Client: The site on this target, a Cro/CI family transcriptional regulator from Enterobacterales, features a helical tyrosine just after two prolines. I have a nanobody to set against it.

Target: MKPVIKTKITGLATKSEIARRIGVKPQAVHQWMLKHIPPYQVIPFCAALEWSVTPHQVDPVLYPNPNDGLPAELHGSSAAA

Starting nanobody: QVQLQESGGGLVQAGGSLRLSCTASGRTSDIYWMGWFRQAPGKDREFVAAIIWNGGITDNAGSVKGRFTISRDNAKNTVYLQMNSLKPEDTAVYYCAANTISYGSGYRLYQYWGQGTQVTVSS

Structure prediction before any mutation:
Amino acid sequence: MKPVIKTKITGLATKSEIARRIGVKPQAVHQWMLKHIPPYQVIPFCAALEWSVTPHQVDPVLYPNPNDGLPAELHGSSAAA
Amino acid sequence: QVQLQESGGGLVQAGGSLRLSCTASGRTSDIYWMGWFRQAPGKDREFVAAIIWNGGITDNAGSVKGRFTISRDNAKNTVYLQMNSLKPEDTAVYYCAANTISYGSGYRLYQYWGQGTQVTVSS
Repeated sequence: MKPVIKTKITGLATKSEIARRIGVKPQAVHQWMLKHIPPYQVIPFCAALEWSVTPHQVDPVLYPNPNDGLPAELHGSSAAA
Repeated sequence: QVQLQESGGGLVQAGGSLRLSCTASGRTSDIYWMGWFRQAPGKDREFVAAIIWNGGITDNAGSVKGRFTISRDNAKNTVYLQMNSLKPEDTAVYYCAANTISYGSGYRLYQYWGQGTQVTVSS
């Protein structure tokens, strides 16, 4: 995950709040931000941030296209702002 | 509104194999991933493996990588965990889990659990 995306995420919600929304322990989110988000958690993570970051921005290897993993109603390119 | 039914647990000797199955029913259209967690006595529940429903991307915990394989049958809303080269340390209750995402009101994340199936690996 690029540093600019990490900075955006920390401005959107606390690690504890993200963890509460996903249903994991805050320490798990802390480790994800230090290392990487597990593949199966990428979509829940973006959803917990109300799609203010996209799966492509979070993990461009798993989601190589800008709309990969986005809900269909968000494919108009306005979601990832 | 998602129900999960596990099967395939049991007793096996070290080095043996088991295949777990989990079938989802109810409102399955919103399933994003299905997978397996396990809990050994005196330990926290831990992630084992998951498969992302659309696209088929899999994720495995490091402790089972190369030994366990998760797969799916979309037509049956079923995931399988093939467990090979079993060790006594794999002894646990294995829980099927599913995660759904509702997009109709921003986001809603729900996690569903099966009742668990016992896997016992004797030395």

Consultant: Every structure and binding outcome here is computed, not measured. Numbering runs sequentially along each chain, without an antibody scheme. Each candidate is compared with the template, the best design so far.

Client: The first candidate has Y32V in CDR1 and Q111S in CDR3. The start has no reliable pose, so their old contacts are unknown. True or false: it outperforms the start.

Consultant: True, by a large predicted margin, and it becomes the template. Val32 packs on the target's Ile43, while Ser111 only grazes Ile22. A compact hydrophobe plausibly suits Ile43, though neither mutation is isolated.

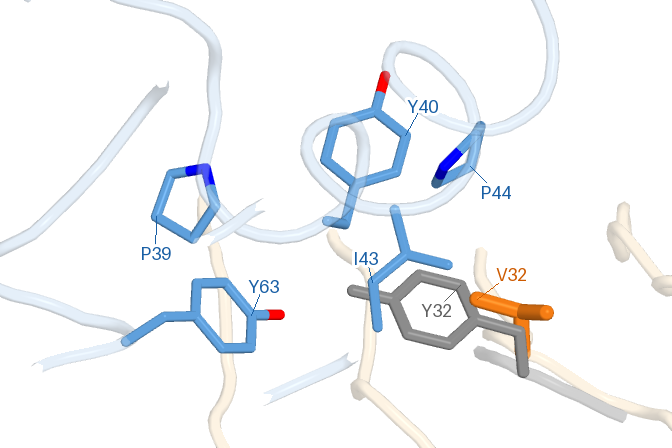
Y32V near target Ile43 and Pro44, with the old side chain gray, the new one orange and target residues blue, as in all close-ups. Dashes in these pictures mark polar contacts in a single prediction; a bond that most other predictions lack is treated as absent in the text.

Client: L109H changes a CDR3 leucine resting on target Ile22 and Pro44. Does it gain or lose affinity?

Consultant: It loses a great deal, as modelled. His109 hydrogen-bonds to the target's Arg21 backbone, and the binder's Ile101 reaches Ile43, but the leucine's packing disappears. A polar ring probably covers this greasy patch poorly.

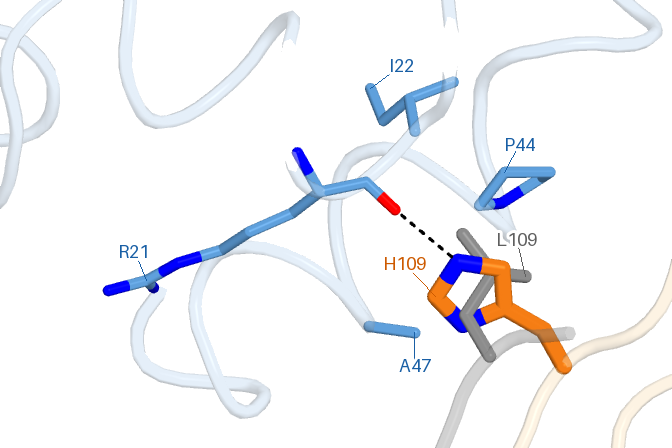
L109H beside target Arg21, Ile22 and Pro44.

Client: What do A50S, D59S and L109V do to affinity? In CDR2, Ala50 touches target Tyr40, and Asp59 touches Pro39 and Tyr40. Leu109 lies on Ile22 and Pro44.

Consultant: They are predicted to reduce it. The pose shifts, both serines make only glancing contacts, and Val109 meets target Ile43, Pro44, Ala47 and Trp51. The binder's Phe47 leaves Tyr40, and its Asp44 loses a salt bridge to Lys25. Loosening the hold on Tyr40 may be the cost.

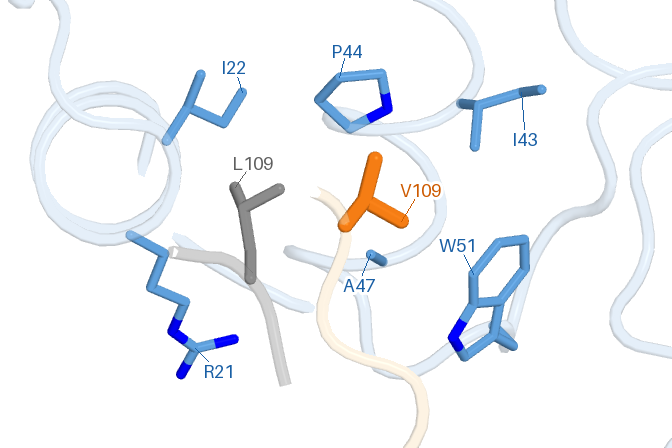
L109V among target Ile22, Ile43, Pro44, Ala47 and Trp51.

Client: Do V32F, I57V and D59G improve binding, or are they a liability? The original residues contact target Ile43, Leu62, and Pro39 with Tyr40, respectively.

Consultant: A serious predicted liability, leaving no dependable pose. Phenylalanine may crowd Ile43 while the smaller residues give up packing, but the blame cannot be divided.

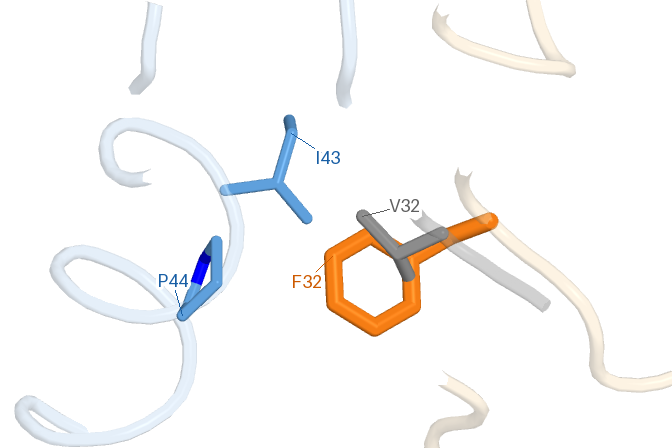
V32F beside target Ile43 and Pro44.

Client: Is W33R with Y103N a downgrade? Trp33 in CDR1 sits against target Tyr40, and Tyr103 in CDR3 against Pro71.

Consultant: Yes, a steep computed downgrade, again without a credible pose. Both mutations swap an aromatic face for a polar group, which probably suits those target rings less well.

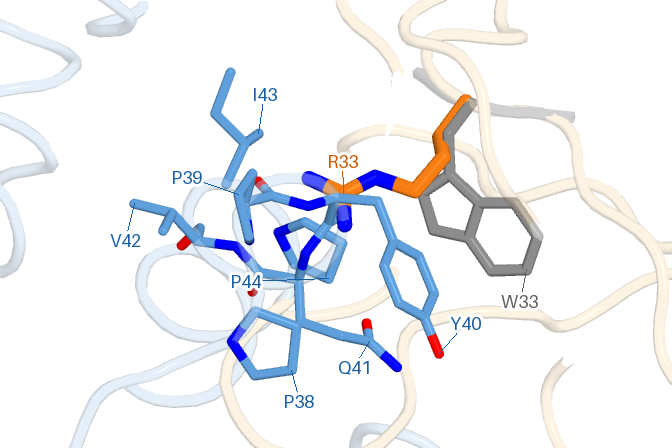
W33R near target Pro39 and Tyr40, with the variant laid onto the template's pose.

Client: I52R and D59M replace CDR2 residues that both contact target Pro39 and Tyr40. True or false: this beats the template.

Consultant: False, it is expected to fall far short, and no placement is trustworthy. Long side chains, one positively charged, may not fit against those rings.

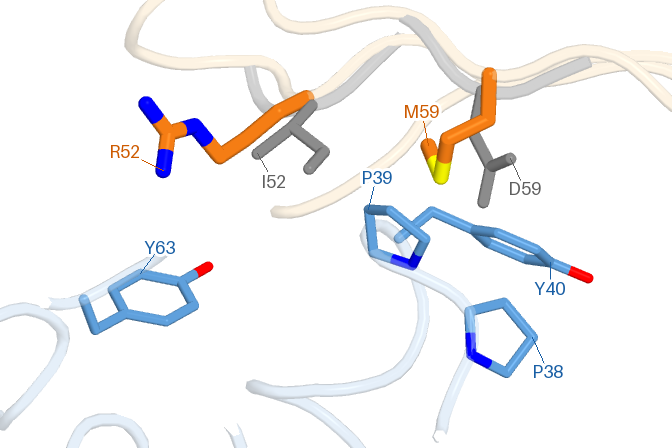
I52R and D59M near target Pro39 and Tyr40, with the variant laid onto the template's pose.

Client: I52Y and D59V alter that same pair. They come with Y107V, whose CDR3 tyrosine packs on target Trp51, Pro71 and Leu74 and hydrogen-bonds to Glu73. Gain or loss?

Consultant: A heavy predicted loss. Tyr52 hydrogen-bonds to the backbone of target Pro39 and Tyr40, Val59 keeps Pro39, and Val107 meets only Glu50. The pose moves, taking the binder's Val32 off Ile43 and Ala50 off Tyr40. The new bonds apparently cannot repay the lost packing.

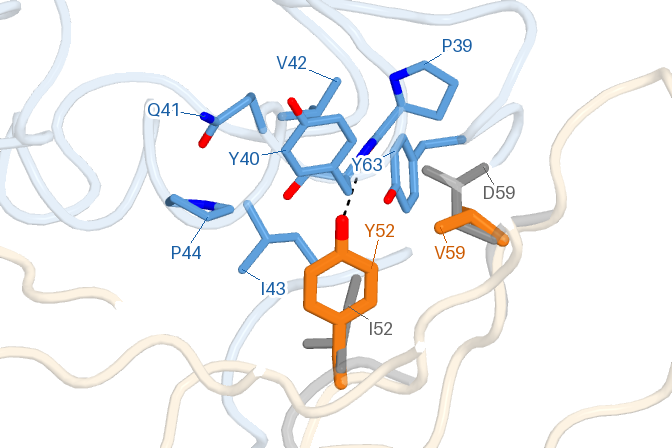
I52Y and D59V near target Pro39, Tyr40 and Ile43, with the old binder laid onto the new pose.

Client: What happens to affinity with V32F and Y103N, whose present residues touch target Ile43 and Pro71, respectively?

Consultant: It drops sharply in the prediction. Phe32 still packs on Ile43, while Asn103 finds no lasting partner. Either crowding at 32 or the lost contact at 103 could be responsible.

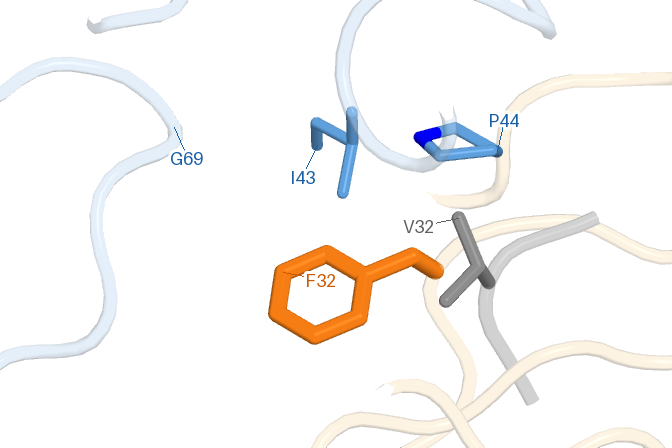
V32F near target Ile43, Pro44 and Gly69.

Client: Asn99 in CDR3 only brushes target Gln41 and Pro44. Is N99M an improvement or a liability?

Consultant: It improves predicted binding and becomes the template. Met99 packs on target Ile22 and Pro44, and the binder's Leu109 picks up Ala47. A flexible hydrophobe likely fills space that asparagine leaves open, outweighing the loss of the Lys25 salt bridge and of binder Tyr107's contact with Leu74.

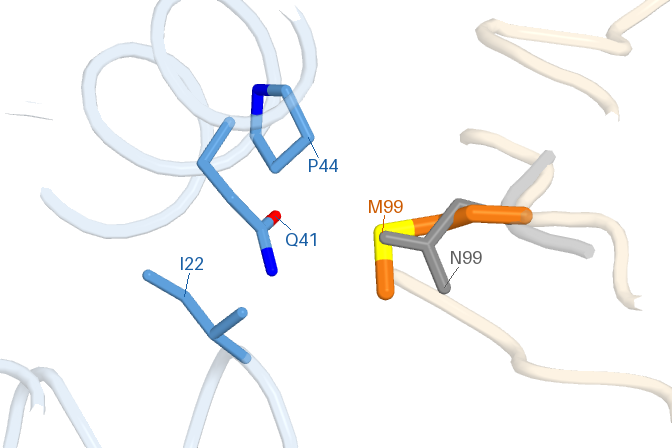
N99M beside target Ile22, Gln41 and Pro44.

Client: Is G106K with S111Q a downgrade? In CDR3, Gly106 skims target Ala47 and Glu50, and Ser111 skims Ile22.

Consultant: No, a lateral move as modelled, so the template stays. Lys106 holds no stable contact, and Gln111 hardly reaches Ile22 and Gly23. Both positions seem peripheral, which hints that Y32V drives the first candidate's gain.

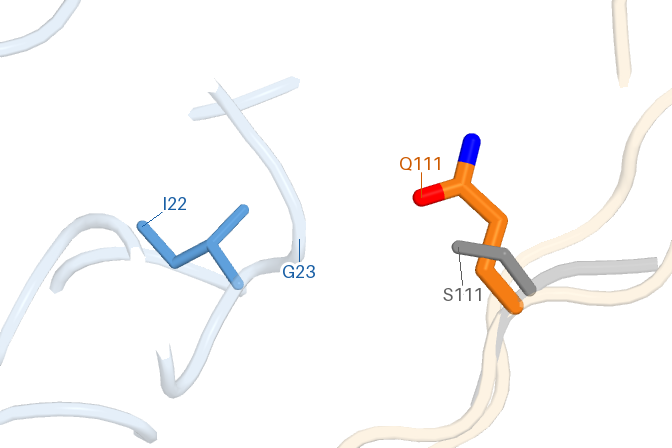
S111Q near target Ile22 and Gly23.

Client: Now G106K, at that lightly touching glycine, joins Y107W, whose tyrosine currently packs on target Trp51. True or false: this outperforms the template.

Consultant: False, they are predicted to roughly tie, and the template stands. Trp107 spreads over target Glu50, Trp51, Pro71 and Leu74, while Lys106 grazes Glu50. The binder's Leu109 loses Ala47, perhaps offsetting the broader coverage.

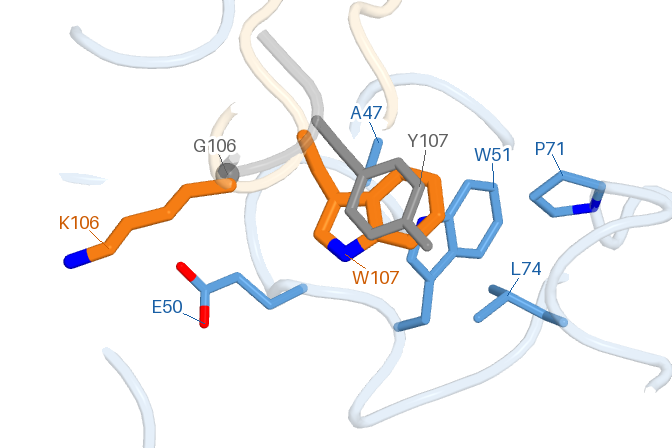
Y107W and G106K near target Glu50, Trp51, Pro71 and Leu74.

Client: Does affinity rise or fall with I52L, D59G and Y107V? The first two positions hold target Pro39 and Tyr40, and the third holds Trp51.

Consultant: Computed affinity falls a long way. Leu52 contacts Tyr40 and Ile43, Gly59 has no steady partner, and Val107 meets Ala47 and Glu50. The binder's Tyr103 also leaves Pro71. Thinning two parts of the interface together is the likely problem.

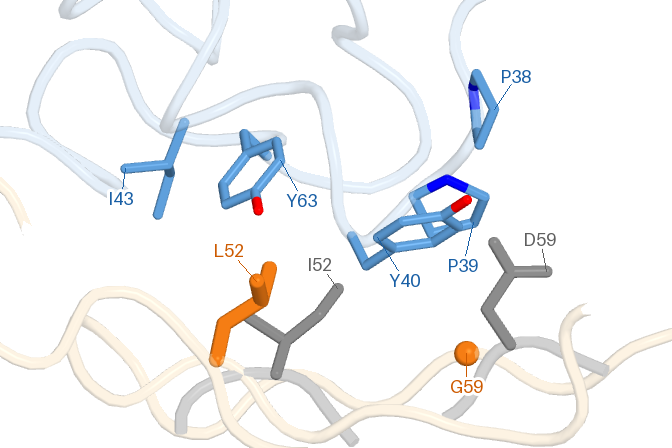
I52L and D59G near target Pro39, Tyr40 and Ile43.

Client: What does Y103H do to affinity, given that the tyrosine rests on target Pro71?

Consultant: It leaves predicted affinity about the same and is not kept. His103 just reaches target Glu73, while the binder's Tyr107 takes over Pro71 and hydrogen-bonds to Glu73. That neighbor may be compensating.

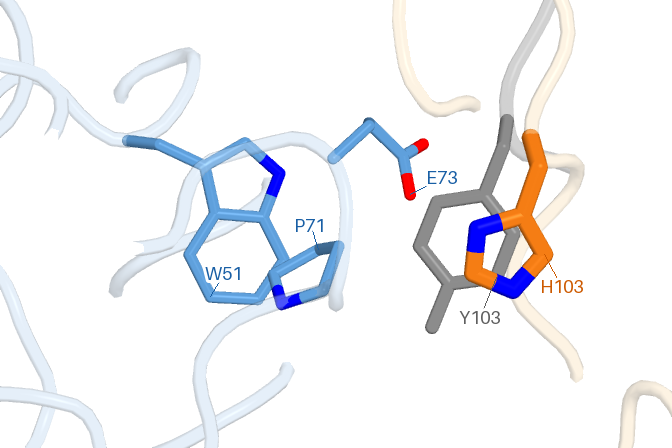
Y103H near target Trp51, Pro71 and Glu73.

Client: Do V32Y, M99F and Y110R help or hurt? Val32 now touches target Ile43 and Pro44, Met99 touches Ile22 and Pro44, and Tyr110 has no consistent contact.

Consultant: They hurt badly in the model, which finds no convincing pose. Two rigid rings may overfill the space around Pro44, although the arginine could also contribute.

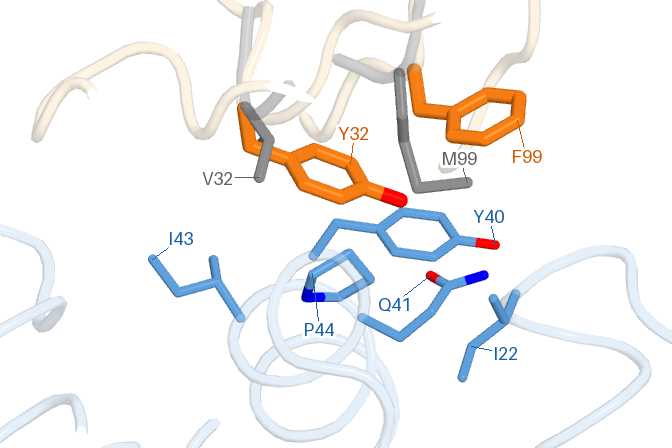
V32Y and M99F near target Ile22, Ile43 and Pro44, with the variant laid onto the template's pose.

Client: Is A50V with M99Y a downgrade? Ala50 lies against target Tyr40, and Met99 against Ile22 and Pro44.

Consultant: Yes, a large predicted one, with no settled pose. Both mutations add bulk where the fit may already be snug.

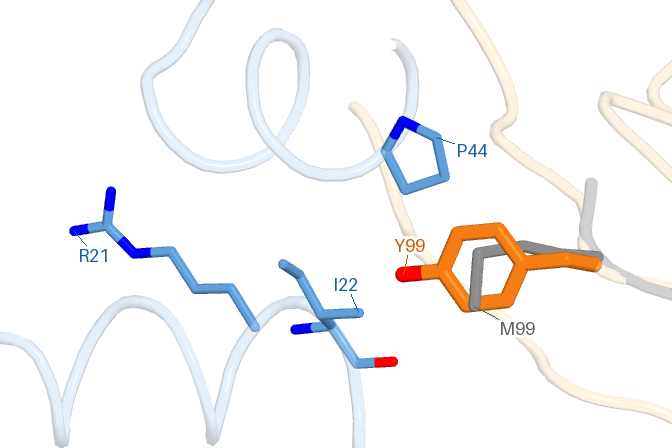
M99Y near target Arg21, Ile22 and Pro44, with the variant laid onto the template's pose.

Client: D59L and S111D replace the aspartate on target Pro39 and Tyr40 and the serine skimming Ile22. True or false: this outdoes the template.

Consultant: False, it is expected to do far worse, and the pose is unresolved. Every candidate replacing Asp59 fares worse, suggesting that its shape or charge matters, but each carries other mutations too.

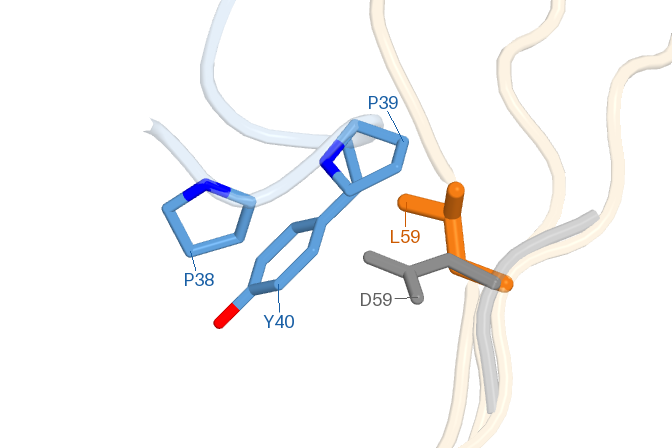
D59L beside target Pro38, Pro39 and Tyr40, with the variant laid onto the template's pose.

Client: Do Y103K, G106K and Y107W gain or lose affinity? Tyr103 sits on target Pro71, Gly106 brushes Ala47 and Glu50, and Tyr107 sits on Trp51.

Consultant: They gain predicted affinity, and all are kept. Lys103 packs against target Glu73 and forms a salt bridge with it. Trp107 covers Trp51, Pro71 and Leu74, and Lys106 grazes Glu50. Since G106K with Y107W only ties, Y103K makes the difference in this background, probably by pairing charges while tryptophan covers Pro71.

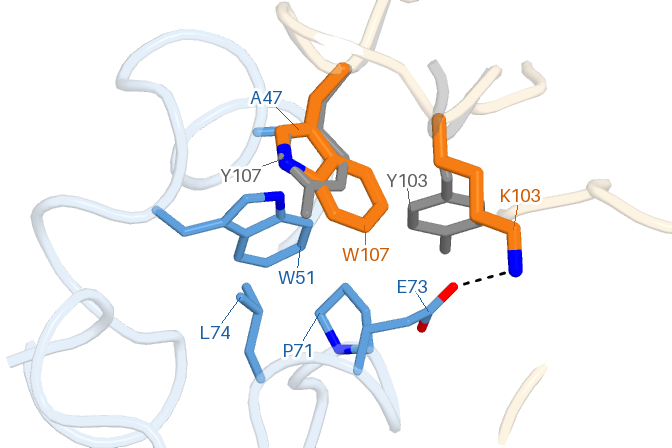
Y107W and Y103K near target Trp51, Pro71, Glu73 and Leu74.

Client: Which design is best overall?

Consultant: That last candidate, carrying Y32V, N99M, Y103K, G106K, Y107W and Q111S. It has a confidently modelled interface and is predicted to bind far better than the start.

Final nanobody: QVQLQESGGGLVQAGGSLRLSCTASGRTSDIVWMGWFRQAPGKDREFVAAIIWNGGITDNAGSVKGRFTISRDNAKNTVYLQMNSLKPEDTAVYYCAAMTISKGSKWRLYSYWGQGTQVTVSS

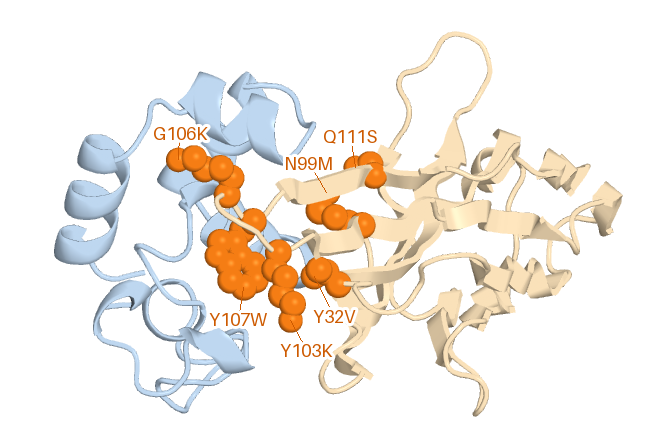
The whole final complex, with the target pale blue, the binder pale orange and side chains that differ from the start as orange spheres.

Client: So what does this target want from a binder?

Consultant: The predictions favor close, mostly hydrophobic packing. Target Tyr40 is surrounded by the binder's Trp33, Phe47, Ala50, Ile52 and Asp59, with the last two also on Pro39 and Ile57 nearby on Leu62. That group seems best left intact.

Around target Ile22, Ile43 and Pro44, they favor nonaromatic hydrophobes: valine at binder position 32, methionine at 99 and leucine at 109. Target Trp51 takes the binder's Ile101 and a large aromatic at 107, with a lysine at 103 pairing with target Glu73. Binder positions 106 and 111 tolerate the lysine and glutamine tried there.

They disfavor histidine at 109 and, on the evidence of combined mutations, aromatics at 32 or 99, valine at 107 and replacements at 52 or 59. A new hydrogen bond is a poor predicted trade when it costs established packing.